Minibinder edits against a COQ10 START domain protein

The target is the coenzyme Q-binding protein COQ10 START domain-containing protein from Bacteroidota.

Target sequence: MIYKLERSQFFKCDLEEAWAFFTDPNNLATITPDTLNFKVLDTFDKPEIYEGMIINYHVTPLLGVRLSWKTRIMEVVPHVSFIDNQEKGPYKLWRHKHEFFAEDGGVRVKDTVQYAMPFGILGAVAHKVIVKKKLREIFDYRQDTLEKILNNPKYD

Starting binder: QHHHHLTPKEQAAIRQLIASMQKALLLILEIIAVLAEQLDDDDDDDDDDDDDDDDDDIRRLIKKLIAVAEIMMGLMMYLRQELQQQ

Here is the predicted structure of the unmutated complex.
């Protein structure tokens, strides 16, 4: 079973500013809830993503258990889109597409996550009872945090 | 990222452990669903019946069962990752 999570958010900034923010892997932890203990393991000489780039994380998405996650950046179209693809991690499938649309007064950023649970029928039940709600909460936090970062004056 | 080399016997034991944990976790998730259904039925009627202490106990039990389920699911995912690195 492949599930989908979609979010769309408008930012009062220009496309280049949004692109720079979302393509800097050092910004991933700042938009992820503290409860996940999200930590980027790699150190980057230049904080800009590129086609084929590997990013390794530790994350505790479920209570008390630290998991490893390896992402490959794919299908980069500068200032238009890119994909975070799980190469190794807790999901059977995790593919996160980021899309950027210039609109009057700013930029619209669309997140499309396609994911699948491991463990067959157990995974489907765990998704219904636990994981779907947790992912919603993570992306709600991300949306609220991005609102503060990209839609507020930087001099506060 | 680190991983341990596992013998075939150790890999088989871990697969059996995961299978046993799957059975236990399915039972826990089923119990959570049954308990949650009891709360939804009460909310629909909403007769101000004030057996709220019983509902609070059920909600507290559900919260604990979810915590156990989360720990078990995380351990199962961890063990799956260890097997995938072989």
């Amino acid at each position: 079973m492949i599930y989908k999570l979609e979010r769309s958010q408008f930012f009062k900034c220009d496309l280049e500013e949004a692109w720079a923010f979302f393509t800097d892997p050092n910004n991933l932890a700042t938009i992820t809830p503290d409860t996940l203990n999200f930590k980027v393991l790699d150190t980057f000489d230049k904080p800009e993503i590129y086609e084929g780039m590997i990013i390794n994380y530790h994350v505790t998405p479920l209570l008390g258990v630290r998991l490893s996650w390896k992402t490959r950046i794919m299908e980069v179209v500068p200032h238009v889109s890119f994909i975070d693809n799980q190469e190794k991690g807790p999901y059977k499938l995790w593919r996160h597409k980021h899309e950027f649309f210039a609109e009057d007064g700013g930029v619209r950023v669309k997140d499309t996550v396609q994911y699948a649970m491991p463990f067959g029928i157990l995974g489907a039940v765990a998704h219904k009872v636990i994981v779907k709600k947790k992912l919603r909460e993570i992306f709600d936090y991300r949306q609220d945090t991005l609102e503060k970062i990209l839609n507020n004056p930087k001099y506060d | 990222q680190h991983h341990h080399h596992l013998t075939p016997k150790e890999q088989a034991a871990i697969r059996q452990l995961i299978a046993s944990m799957q059975k236990a976790l399915l039972l826990i998730l089923e119990i959570i669903a049954v308990l949650a259904e009891q709360l939804d039925d009460d909310d629909d009627d909403d007769d101000d019946d004030d057996d709220d202490d019983d509902d609070d106990d059920i909600r507290r039990l559900i919260k604990k069962l979810i915590a156990v389920a989360e720990i078990m699911m995380g351990l199962m995912m961890y063990l799956r990752q260890e097997l995938q690195q072989q």

All structures and binding effects described here come from computation, and none has been measured.

Trial 1. G74I leaves predicted binding about the same. In the binder's second helix, G74 only grazes target L62, V65 and L67, whereas isoleucine rests against P61, L62 and V65. Binder M73, however, loses target L62 and I130, and binder E70 no longer packs against K134, which may offset the gain. The starting design remains the parent.

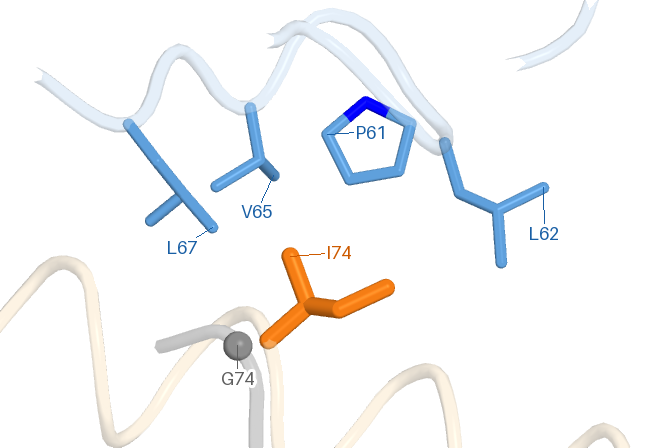
G74I beside target P61, L62, V65 and L67, with the old side chain gray, the new one orange and target residues blue. Dashes in these pictures mark polar contacts in a single prediction; only those that persist from model to model count as bonds in the text.

Trial 2. A69V+E70M+G74L+Q81L, all in the second helix, makes little computed difference. Methionine gives up E70's salt bridge to target K134 and keeps only I130. L74 reaches target P61, L62 and V65, L81 trades a hydrogen bond to the S68 backbone for contact with L67 and G89, and V69 finds no steady partner. Added nonpolar packing may balance the lost polar bonds. The parent stays.

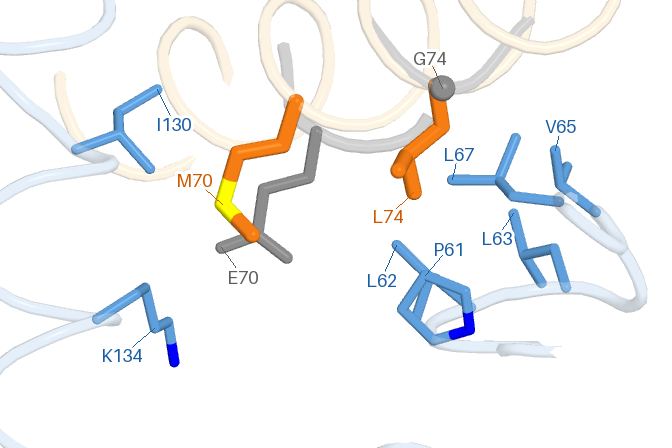
E70M and G74L with target P61, L62, L63, V65, I130 and K134.

Trial 3. L26M+L29Y+L75D+R80G is predicted to bind more weakly, and its placement is uncertain. In the parent, first-helix L26 and L29 cover the target's helical face from L122 to V129, while second-helix L75 touches V65 and R80 hydrogen-bonds to the backbone of G89 and P90. A charge beside valine or the loss of the arginine side chain could each be costly, but neither is isolated. The edits are dropped.

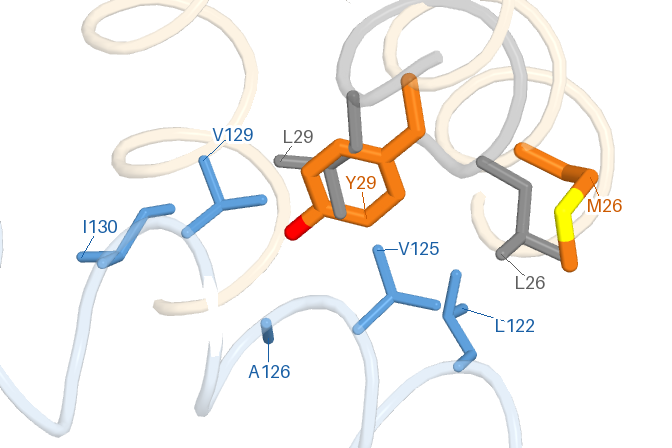
L29Y and L26M with target L122, V125, A126, V129 and I130.

Trial 4. E70Y is computed to be strongly unfavorable and yields no reliable pose. The parent's glutamate lies against target L62, L63 and I130 and pairs with K134. Since methionine was tolerated here in trial 2, the lost charge may not be the whole cause; a broad, rigid ring probably fits poorly where a flexible chain can settle. E70 is retained.

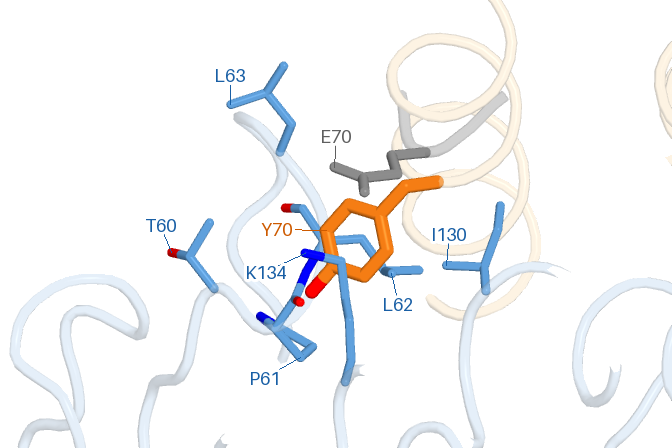
E70Y laid onto the parent's pose, with target P61, L62, L63, I130 and K134.

Trial 5. With L26W+E70K+R80E+Q84R, the modelled interface deteriorates sharply, and new contacts cannot be trusted. Lysine at 70 would face the positive charge of target K134. Glutamate at 80 cannot donate arginine's hydrogen bonds, and tryptophan at 26 may crowd target L122 and V125. Binder Q84, late in the second helix, had only brushed G89. The blame cannot be divided, and the parent stands.

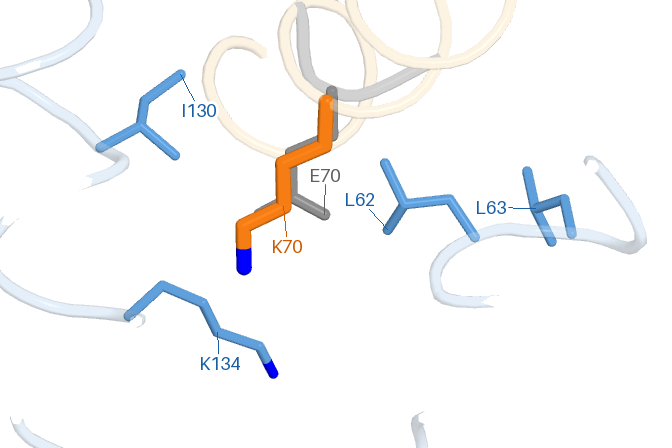
E70K with target L62, L63, I130 and K134.

Trial 6. L26M+L29F+Q81E is predicted to bind more weakly. M26 keeps leucine's contacts with target L122 and V125, F29 spreads beyond V125, A126 and V129 to L122 and I130, and E81 still hydrogen-bonds to S68. Binder M73 meanwhile exchanges target L62 and I130 for F119. The larger ring may disturb neighboring packing, although the contacts do not settle the cause. Nothing is carried forward.

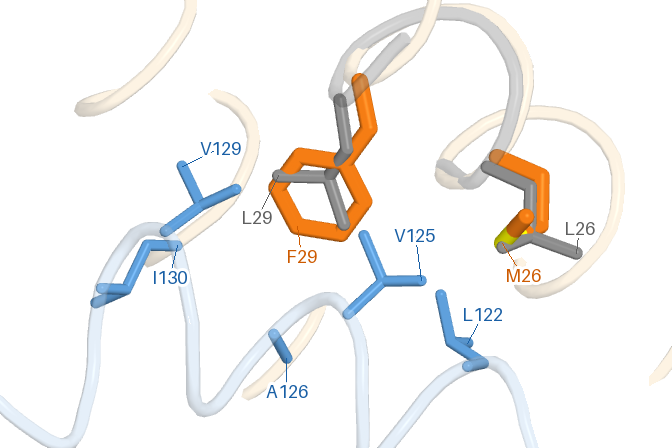
L29F and L26M with target L122, V125, A126, V129 and I130.

Trial 7. Q1R+E70R+L75M+R80E is computed to be highly unfavorable, with no dependable binding geometry. As in trial 5, the charges at binder positions 70 and 80 are both reversed, plausibly repelling target K134 and sacrificing the backbone bonds to G89 and P90. Methionine also replaces the leucine against target V65, while Q1, at the binder's tip, had no lasting contact. The parent is unchanged.

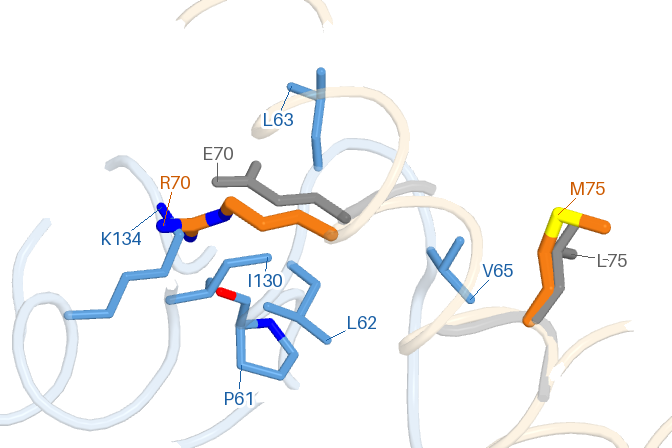
E70R and L75M laid onto the parent's pose, with target L62, L63, V65, I130 and K134.

Trial 8. For I18A+L26M+L29I+E70R, predicted binding is much weaker and the pose unresolved. Alanine shortens a first-helix side chain that touched target F119, and positions 26 and 29 change shape against the target helix. A positive residue at 70 again accompanies a large loss, this time with R80 intact. That suggests repulsion from target K134, though the other edits may contribute. The set is discarded.

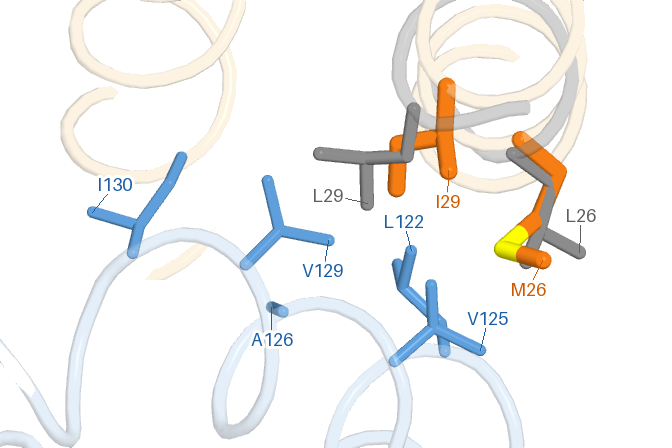
L29I and L26M laid onto the parent's pose, with target L122, V125, A126, V129 and I130.

Trial 9. The modelled interface deteriorates greatly with Q1N+L25V+L75M+Q81F, leaving no credible pose. Valine may be too short to reach target L122 as first-helix L25 does, and phenylalanine cannot reproduce Q81's hydrogen bond to the S68 backbone. Leucine was tolerated at 81 in trial 2, so ring bulk is another suspect. L75M alters the side chain facing target V65, and position 1 had no partner. None is kept.

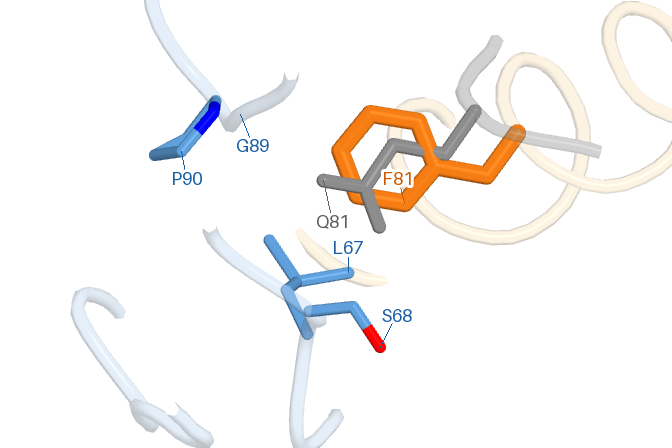
Q81F with target L67, S68, G89 and P90.

Trial 10. M73L is predicted to bind more tightly. Methionine in this second-helix position touches target L62 and I130; leucine keeps L62 and meets F119 and A126 instead of I130, while binder Q22 loses its packing against F119. A compact, branched side chain appears to fit better between the target's nonpolar loops and its helix. This design becomes the parent.

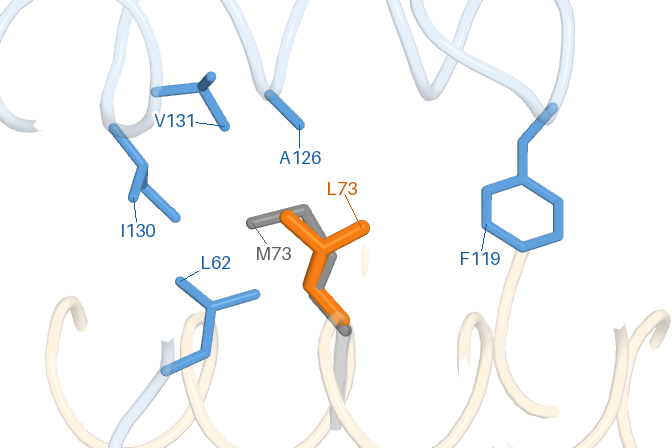
M73L with target L62, F119, A126, I130 and V131.

Trial 11. Q85D is computed to be favorable. Near the end of the second helix, glutamine had no steady partner, whereas aspartate forms a salt bridge with K88 on a target strand. Binder L29 also gains contact with target I130. The complementary charge at the edge of the interface is the likeliest explanation, and D85 is carried forward.

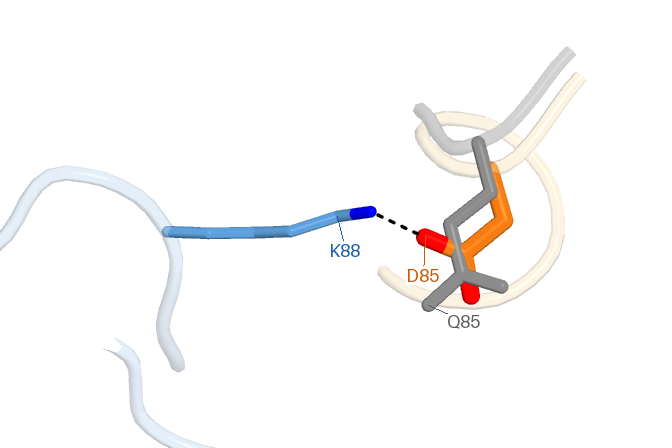
Q85D with target K88.

Trial 12. With Q22K+L26M+D56R+G74I, the modelled interface improves. In the first helix, K22 replaces a hydrogen bond to the target's F119 backbone with packing on that residue, keeping L122, and M26 adds I121 to L122 and V125. I74 meets target P61, L62 and V65, and binder Y78 gains V65, although L73 loses L62. Position 56 stays out of contact. Broader nonpolar coverage probably helps, but no edit can take sole credit, and G74I alone was neutral earlier. All four enter the parent.

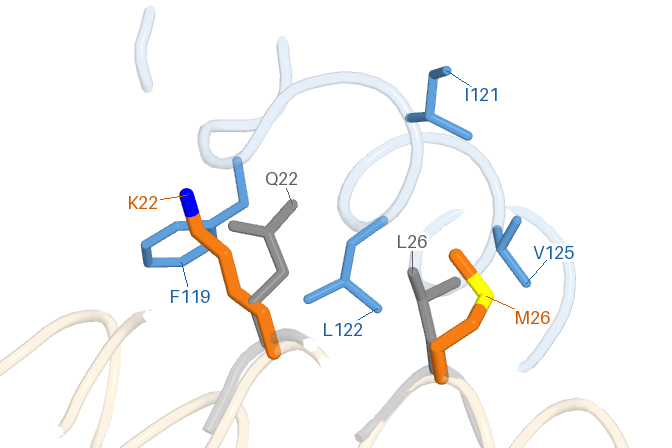
L26M and Q22K with target F119, I121, L122 and V125.

Trial 13. I71F has no clear effect on predicted binding. In the second helix, phenylalanine keeps isoleucine's contacts with target L62 and L63 and extends to V65, but binder L75 loses V65. The ring seems to take over surface that was already covered, so the parent keeps I71.

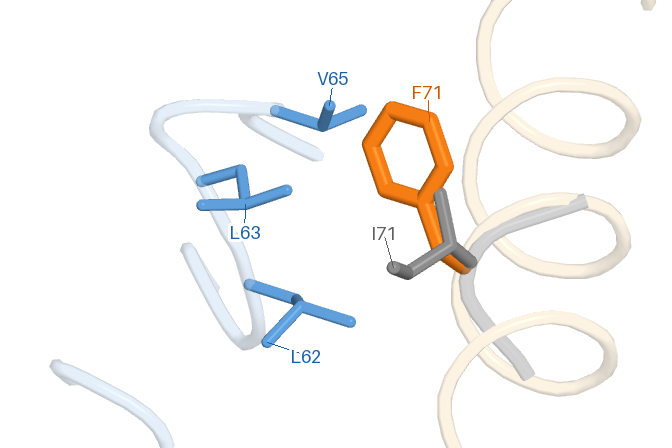
I71F with target L62, L63 and V65.

Trial 14. Computed binding is essentially unchanged by Q1N+L27A+K64I. These positions, at the binder's tip and in its first and second helices respectively, make no steady target contact before or after, consistent with the lack of effect. The edits are not adopted.

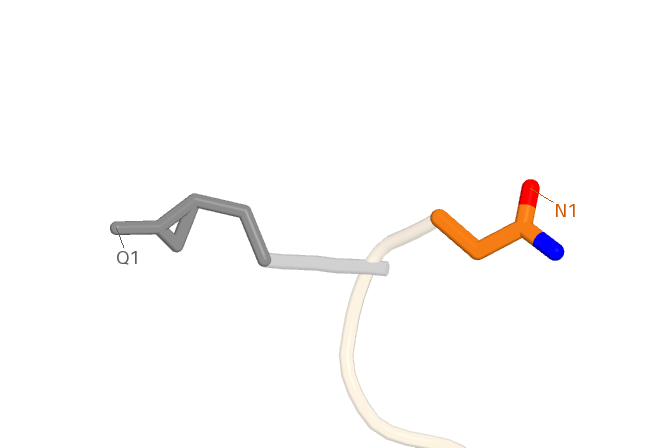
Q1N, with the parent laid onto the new pose and no target residue near enough to draw.

Trial 15. A33I+V34R+E37D, all in the first helix, is predicted to bind more tightly. Alanine at 33 had no lasting contact, but isoleucine reaches target V129, while binder L73 loses A126. Positions 34 and 37 remain out of contact. Extending the nonpolar face along the target helix is a plausible cause, although I33 is not tested alone. The three edits join the parent.

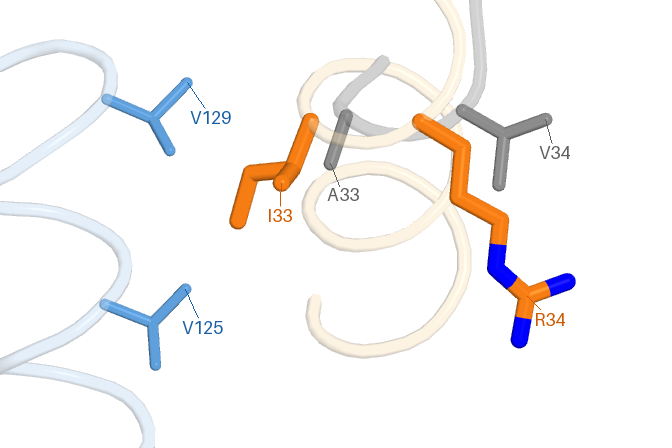
A33I and V34R with target V125 and V129.

Trial 16. I58L is computed to be about neutral. Neither side chain, early in the second helix, engages the target. Binder E70 gains packing against target K134 and L73 recovers A126, but these indirect shifts bring no clear benefit. I58 stays.

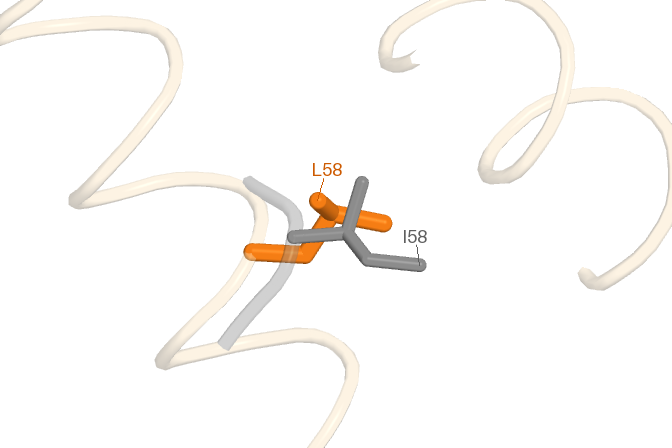
I58L, with no target residue close enough to be shown.

Trial 17. R80Q leaves the modelled interface about as good as before. In this parent, R80 lies against target P118 and F119 without its original backbone hydrogen bonds. Glutamine keeps only F119, and binder M76 loses target L122. The positive charge thus seems dispensable in this setting, though removing it gains nothing, and R80 remains.

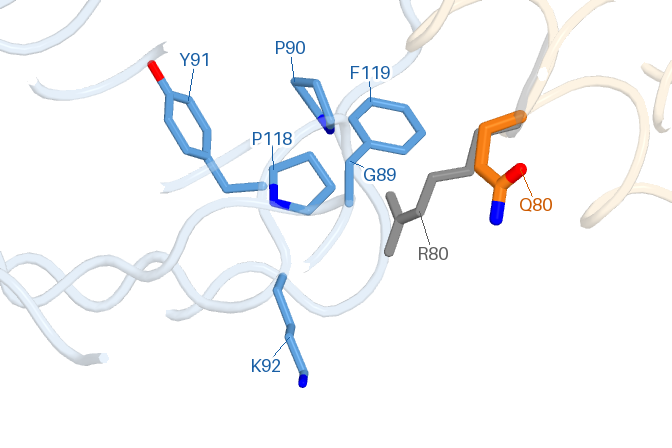
R80Q with target G89, P90, P118 and F119.

Trial 18. D46G+I71F+R80Q again produces little change in predicted binding. Position 46, in the binder's connecting loop, makes no steady contact either way. F71 adds target L63 and V65 to L62, and Q80 keeps F119 but loses P118. Binder M77 gains target L67, while L75 loses V65 and M76 loses L122. Two individually neutral edits remain neutral together, and the parent is retained.

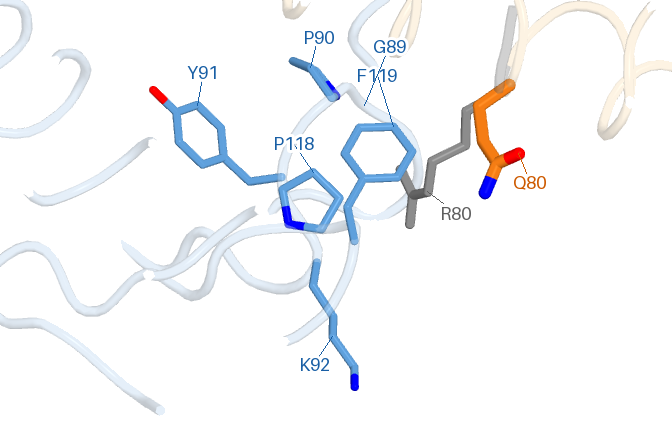
R80Q with target G89, P90, Y91, K92, P118 and F119.

The best design is the parent established in trial 15. It carries Q22K+L26M+A33I+V34R+E37D+D56R+M73L+G74I+Q85D and is predicted to bind far more tightly than the start, with a confidently modelled interface.

Final binder: QHHHHLTPKEQAAIRQLIASMKKALMLILEIIIRLADQLDDDDDDDDDDDDDDDDRDIRRLIKKLIAVAEIMLILMMYLRQELQDQ

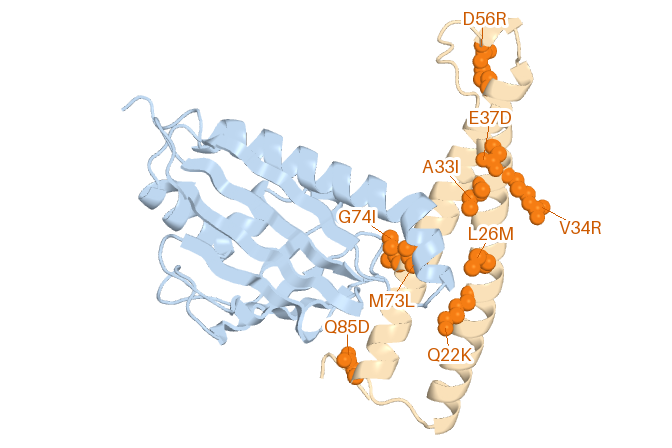
The final complex, with the target pale blue, the binder pale orange and side chains that differ from the start as orange spheres.

The predictions favor a largely aliphatic surface on both binder helices. On the first, L25, M26, L29, I32 and I33 cover the target helix from I121 to I130, with K22 lying against F119 and L122. On the second, I71, I74, L75 and Y78 meet the target loop at P61, L62 and V65, while L73, M76, M77 and R80 gather around P90, P118 and F119. Leucine is preferred to methionine at 73, and position 80 accepts arginine or glutamine. At the edges, the models favor acidic E70 and D85 opposite target K134 and K88, with Q81 hydrogen-bonding to the S68 backbone.

The predictions argue against tyrosine at binder position 70 and, on evidence from combined edits only, against a positive charge there, glutamate or glycine at 80, phenylalanine at 81, and replacing L25, L29 or L75. Extra bulk that merely takes over a neighbor's contact, as at 71, brings no computed gain.